Engineer: The site on the bacterial toxin YoeB sets acidic side chains, which need water or polar partners, beside oily ones that favor burial. How does a nanobody serve both?

The target is: MKISFLEDGWHDYLYWQTQDKKTLKRINQIIKDIQRNPFDGIGKPEPLKFDLSGLWSRRINQEHRLIYQVLDNEIIIIQCRYHY

The starting nanobody is: QVQLVESGGGLVQAGDSLRLSCAASGRTYRIYNMAWFRQAPGKEREFVAAINLITGSTYYADSVRGRFTISKDNAKNTVNLRMNSLKSEDTAIYYCAASTKLGLSDYSNESSWDYWGQGTQVTVSS

Structure prediction before any mutation:
Amino acid sequence: MKISFLEDGWHDYLYWQTQDKKTLKRINQIIKDIQRNPFDGIGKPEPLKFDLSGLWSRRINQEHRLIYQVLDNEIIIIQCRYHY
Amino acid sequence: QVQLVESGGGLVQAGDSLRLSCAASGRTYRIYNMAWFRQAPGKEREFVAAINLITGSTYYADSVRGRFTISKDNAKNTVNLRMNSLKSEDTAIYYCAASTKLGLSDYSNESSWDYWGQGTQVTVSS
Repeated sequence: MKISFLEDGWHDYLYWQTQDKKTLKRINQIIKDIQRNPFDGIGKPEPLKFDLSGLWSRRINQEHRLIYQVLDNEIIIIQCRYHY
Repeated sequence: QVQLVESGGGLVQAGDSLRLSCAASGRTYRIYNMAWFRQAPGKEREFVAAINLITGSTYYADSVRGRFTISKDNAKNTVNLRMNSLKSEDTAIYYCAASTKLGLSDYSNESSWDYWGQGTQVTVSS
């Protein structure tokens, strides 16, 4: 399964690489888990609602969420910093 | 800082069409929503249309639904407003706005929008 980052998602990922490697390790675990099963697993997977319908969320920690979209054989990481 | 630049305004006749464009530049990190507002002389600024740049969802004020279309441009962080069947009531300064929130609860509330352009005049003569 292909993993793609939108520009902001990649910007967030690089932020963690320089600022908090513990959080980056958590993000990497979440991405691996999404590749295995996009709709179930660690971080309390939840479909988003209303104007965000079609997007999914995984909990990085209390403050931060990883937001992604599931396409045919592709996962797009939209953001992985802050809450939506 | 983010700069929003509107273009495409002008003088047209009632019934004509016009296309406005807005480009966001500078630090456009997390610009997820863009919108158009307008202000007619002597009136408060009012919501016209918005688009979520991630999901493509669009929202319209009742006064323009069916006549105006907001869409993403091929250029990054750029949106267009196609205005058809223009009426004299559409005469206003049209402002572009942008938001860094992924989703908004109230598109018509000015406080939902973080960045604003300087506006472009649209005048519809009868």

Analyst: Every structure and binding outcome here is computed from modelled interfaces, not measured. Numbering is sequential along each chain, with no antibody scheme. Each variant is compared with the parent, the best design so far.

Engineer: Binder T55, in CDR2, rests against target L55. What's the likely effect of T55A?

Analyst: Likely a loss in predicted binding. No reliable pose emerges, but alanine may be too small to cover that leucine.

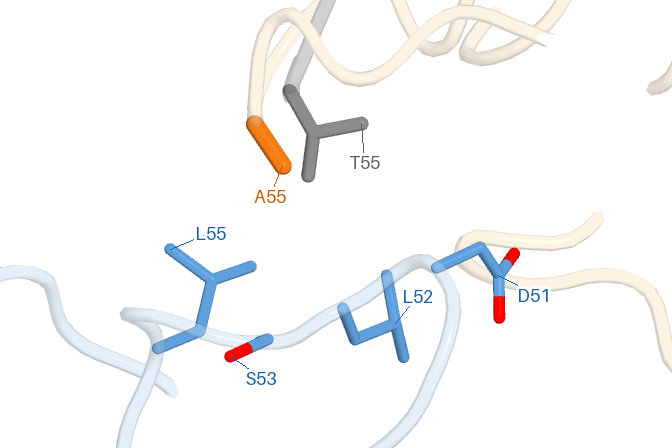
T55A near target D51, L52 and L55, with the old side chain gray, the new one orange and target residues blue. In every panel, a dashed line is a polar contact in that particular model; a bond that most other predictions lack is treated as absent in the text.

Engineer: Binder E110 and S112, in CDR3, make no lasting target contact. Could E110L+S112N boost binding?

Analyst: No, binding is expected to stay level. Binder R30 gains a hydrogen bond to target Q79, but neither new side chain engages. The parent stays.

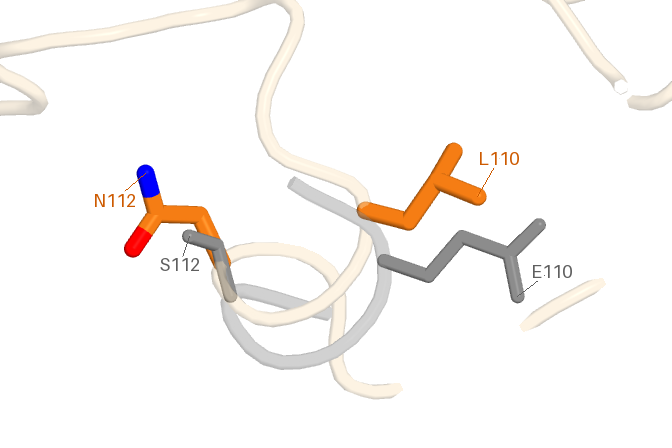
E110L+S112N, with no target residue close enough to draw.

Engineer: Binder Y29 touches target D8 and H11 and hydrogen-bonds to D12; binder L102 meets target L52, I67 and Y84. Claim: Y29F+L102T binds better than the parent. Agree or disagree?

Analyst: Disagree; it is predicted to bind far worse, with no dependable pose. Losing the tyrosine hydroxyl or leucine's oily bulk could be responsible.

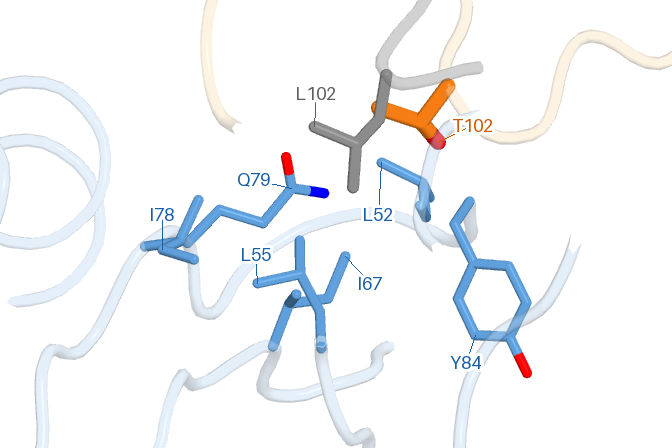
L102T near target L52, I67 and Y84.

Engineer: Binder R30 hydrogen-bonds to target D8 and R81 and lies against Y82. Binder T55 covers target L55, and binder L104's backbone bonds to target D51. Predict which way R30H+T55D+L104K shifts affinity.

Analyst: Downward; predicted affinity drops sharply, and the pose is uncertain. Aspartate beside a leucine may be costly, but the swaps aren't separated.

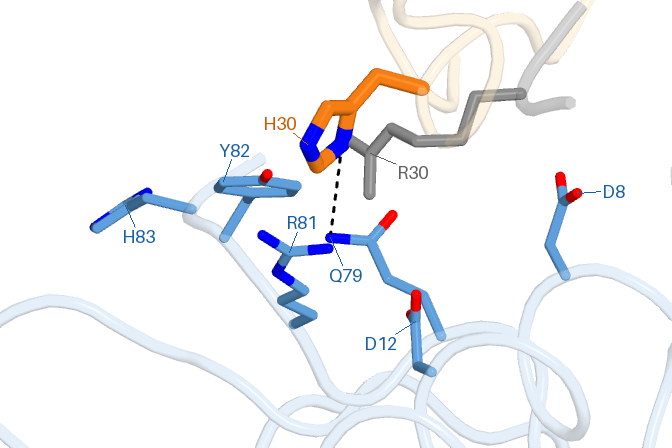
R30H near target D8, R81 and Y82.

Engineer: Describe the change in predicted affinity from L102S alone, at the CDR3 residue touching target L52, I67 and Y84.

Analyst: Predicted affinity falls steeply, with no trustworthy pose. Small, polar serine probably cannot cover this hydrophobic patch, which also fits the threonine variant.

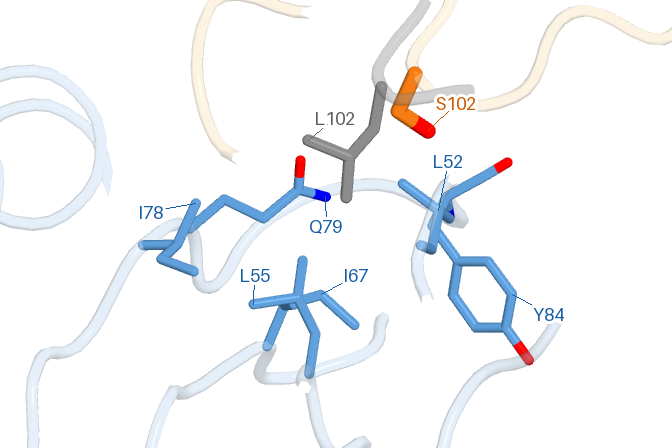
L102S, laid onto the parent's pose, near target L52, I67 and Y84.

Engineer: Binder R30, in CDR1, reaches target D8, R81 and Y82. With R30H alone, is binding tightened or loosened?

Analyst: Tightened, by the look of the prediction, so this becomes the parent. H30 only grazes target D8. Binder Y29 trades target D8 and D12 for E7, binder T55 and L102 gain target L52 and L55 respectively, and binder I54 leaves target I78. The shorter side chain may let the loops resettle. The earlier triple's loss therefore probably involves T55D or L104K.

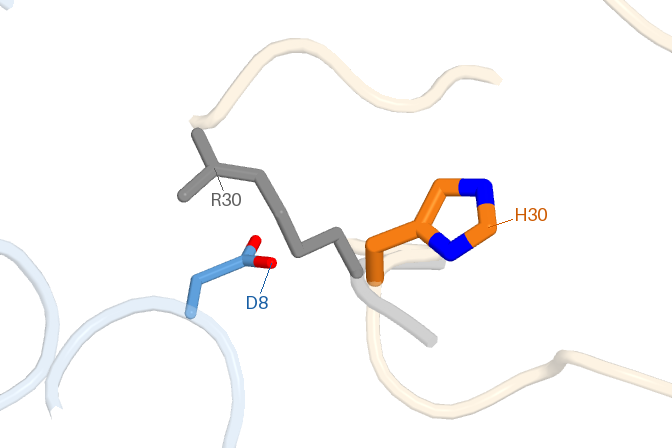
R30H near target D8, with the old binder laid onto the new pose.

Engineer: Binder S57 touches target D51 and bonds to its backbone, while binder L104 bonds to D51 through its own backbone. What's the likely effect of S57A+L104I?

Analyst: A predicted gain in binding, and both swaps carry forward. A57 still touches D51 without the hydrogen bond, I104 keeps the backbone bond, and binder Y107 loses its packing against D51. These contacts don't explain the gain.

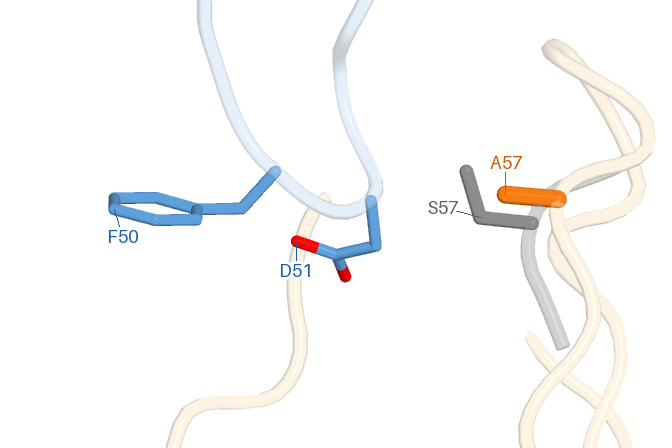
S57A near target F50 and D51.

Engineer: Binder N52 brushes target D51 and L52; binder T100 and N109 have no steady partner. Could N52Q+T100E+N109D boost binding?

Analyst: No, it is expected to stay level, so the parent stands. Binder Q52 reaches target L52, but binder I54 loses target L55, perhaps an even trade. Neither new acid engages.

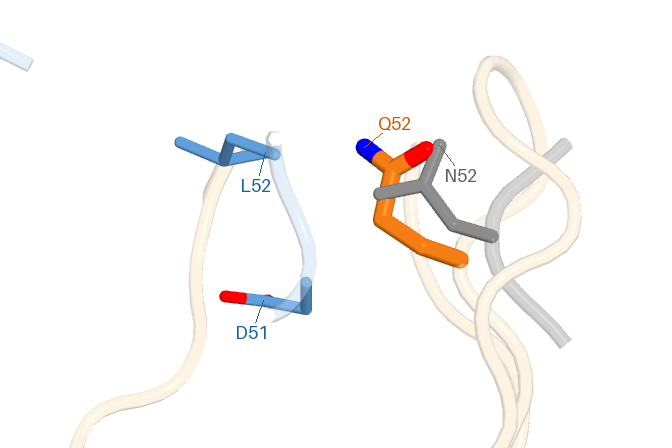
N52Q near target D51 and L52.

Engineer: Binder H30 and Y32 now both hydrogen-bond to target D8, and binder G103 skims target D51 and L52. Claim: H30Q+Y32W+G103I beats the parent. Agree or disagree?

Analyst: Disagree; predicted binding is far worse, with no settled pose. Disrupted bonds to D8 or crowding by larger side chains are both plausible causes.

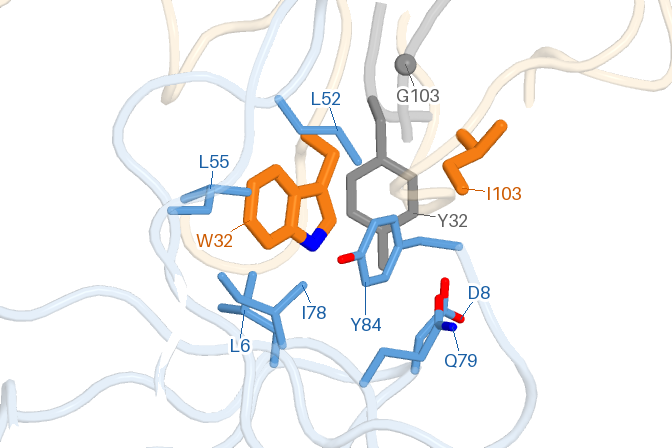
Y32W and G103I near target D8, L52 and I78.

Engineer: Binder Y107, in CDR3, hydrogen-bonds to target D51. Predict the direction in which Y107R shifts affinity.

Analyst: Downward; computed affinity drops, although R107 forms a salt bridge with D51. Binder Y59 replaces A57 against D51, and binder L102 gains target I78. Arginine's broad tip may fit awkwardly, but the contacts give no clear cause.

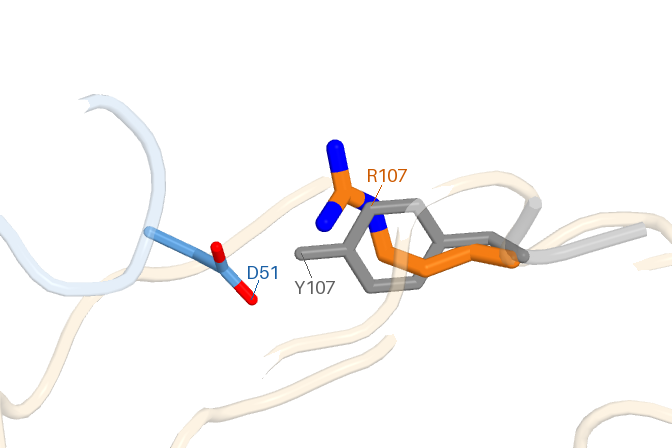
Y107R near target D51.

Engineer: Binder Y29 lies against target E7 and H11, while binder Y32 and Y107 bond to target D8 and D51 respectively. Describe the predicted change from Y29Q+Y32V+Y107L.

Analyst: Predicted affinity falls a long way, and no convincing pose remains. Removing three aromatic rings and their hydroxyls probably sacrifices both packing and hydrogen bonds.

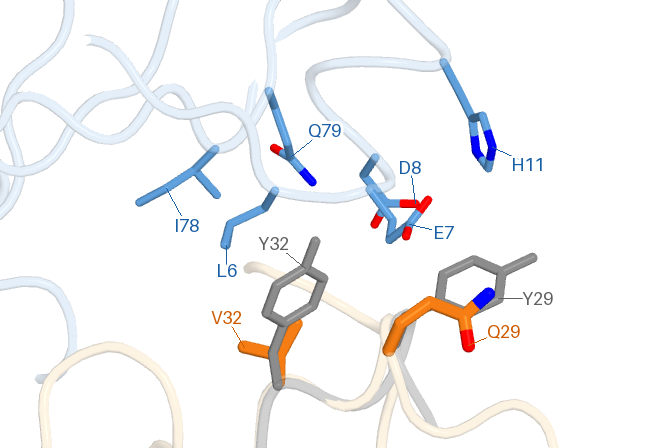
Y29Q and Y32V, laid onto the parent's pose, near target E7, D8 and H11.

Engineer: Binder I54 touches target L55, and binder Y29 covers target E7 and H11. With Y29Q+I54V, is binding tightened or loosened?

Analyst: Greatly loosened, the prediction suggests, with the pose unresolved. Both Y29Q variants fare badly, hinting that the ring matters, though neither isolates it.

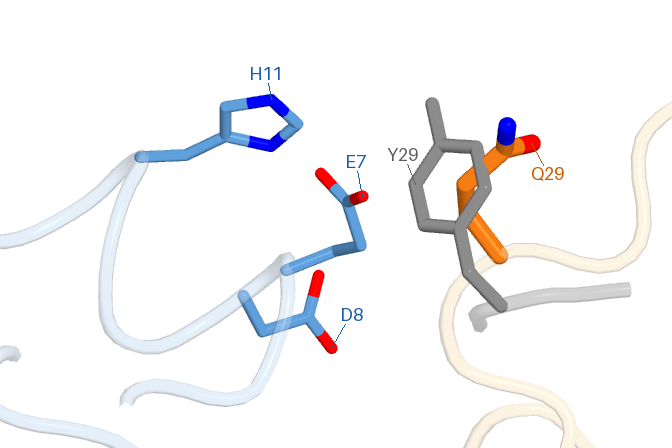
Y29Q, laid onto the parent's pose, near target E7, D8 and H11.

Engineer: Binder N52 still only brushes target D51 and L52, and binder Y107 bonds to D51. What's the likely effect of N52Q+Y107K?

Analyst: A predicted gain, making this the parent. Q52 settles against target L52, and K107 forms a salt bridge with target D51. Binder Y59 touches D51 and bonds to its backbone, binder I54 regains target I78, and binder I104 loses its bond. Arginine makes that bridge too, so charge alone seems insufficient; lysine's slimmer shape or its pairing with Q52 may matter.

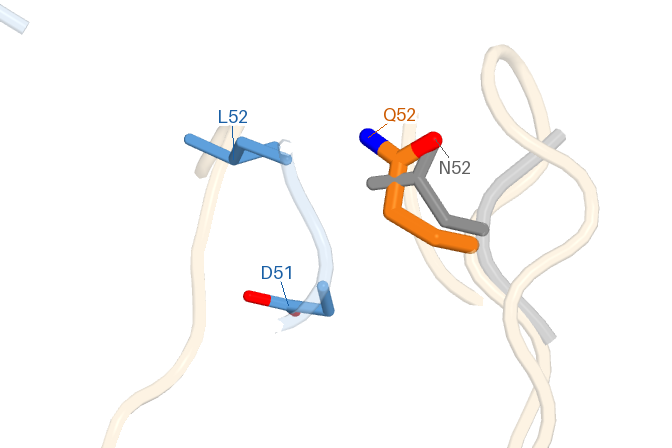
N52Q beside target D51 and L52.

Engineer: Binder Y29 meets target E7 and H11, while binder H30 and K107 hold target D8 and D51 respectively. Could Y29R+H30R+K107N boost binding?

Analyst: No, it is predicted to reduce binding. R29 keeps only target H11, and N107 disengages. Those losses apparently outweigh several gains, including R30's salt bridge with target D12 and contact with Y82.

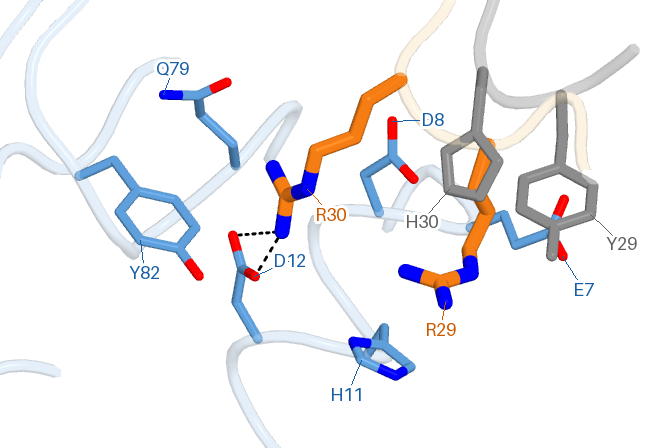
Y29R and H30R near target E7, H11, D12 and Y82.

Engineer: Binder Y29 touches target E7 and H11, binder Y59 holds target D51, and binder G103 skims target D51 and L52. Claim: Y29W+Y59L+G103A beats the parent. Agree or disagree?

Analyst: Agree, it is predicted to bind better and becomes the parent. W29 rests on target E7, L59 has no steady contact, and A103 grazes target L52 and Y84. Binder Y32 takes over target I78 from binder I54. A broader ring or a stiffer CDR3 might help, but no swap can be singled out.

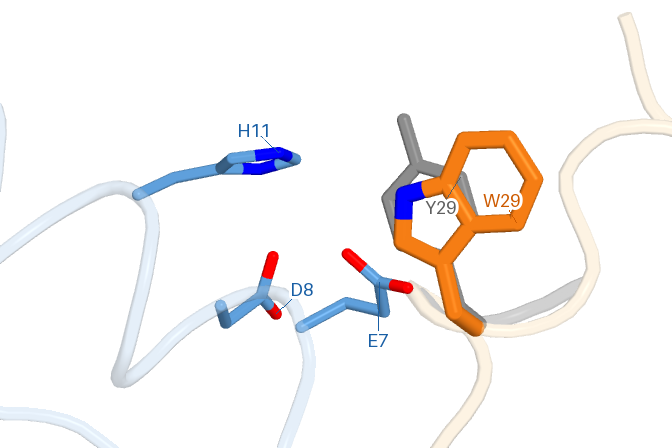
Y29W near target E7, D8 and H11.

Engineer: Binder Y32 lies against target D8 and I78 and hydrogen-bonds to D8. Predict which way Y32R shifts affinity.

Analyst: Downward; affinity is expected to drop. R32 forms a salt bridge with target D8 and bonds to Q79 and the I78 backbone, while binder W29 and L102 gain contacts. Losing the ring against I78 and stripping water from arginine may cost more than these repay.

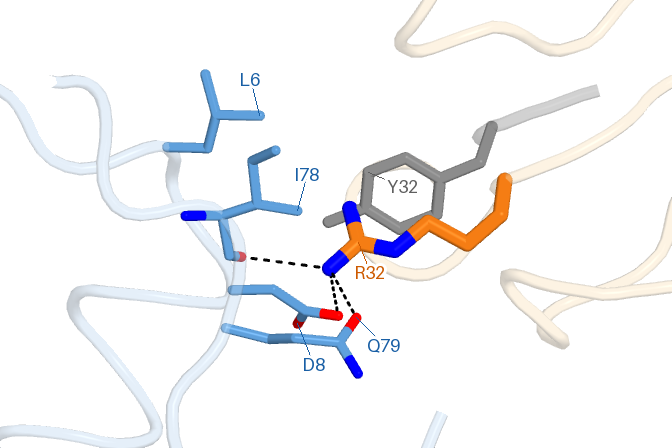
Y32R near target D8, I78 and Q79.

Engineer: Which design comes out best overall?

Analyst: The one carrying Y29W+R30H+N52Q+S57A+Y59L+G103A+L104I+Y107K. It is predicted to bind far better than the start, with a confidently modelled interface.

Its sequence is: QVQLVESGGGLVQAGDSLRLSCAASGRTWHIYNMAWFRQAPGKEREFVAAIQLITGATLYADSVRGRFTISKDNAKNTVNLRMNSLKSEDTAIYYCAASTKLAISDKSNESSWDYWGQGTQVTVSS

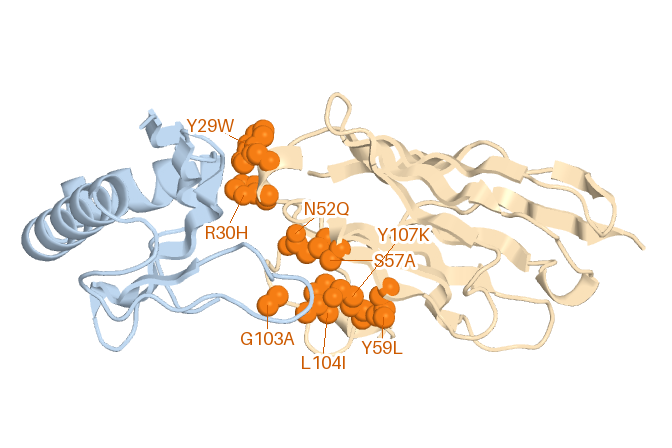
The final complex, target pale blue and binder pale orange, with side chains that differ from the start as orange spheres.

Engineer: So what does this target want from a binder?

Analyst: The predictions favor covering target L52 and L55 with binder L102, I54 and T55, with Q52 alongside. At target E7 and D8, they favor rings in CDR1: an aromatic at 29, histidine at 30 and tyrosine at 32, the latter two supplying hydrogen bonds. At target D51, they favor binder A57 and K107, though each arrives with another swap.

They disfavor a small polar residue at binder position 102, alanine at 55, and arginine at 30, 32 or 107. Even beside acidic residues, an added salt bridge does not ensure better predicted binding.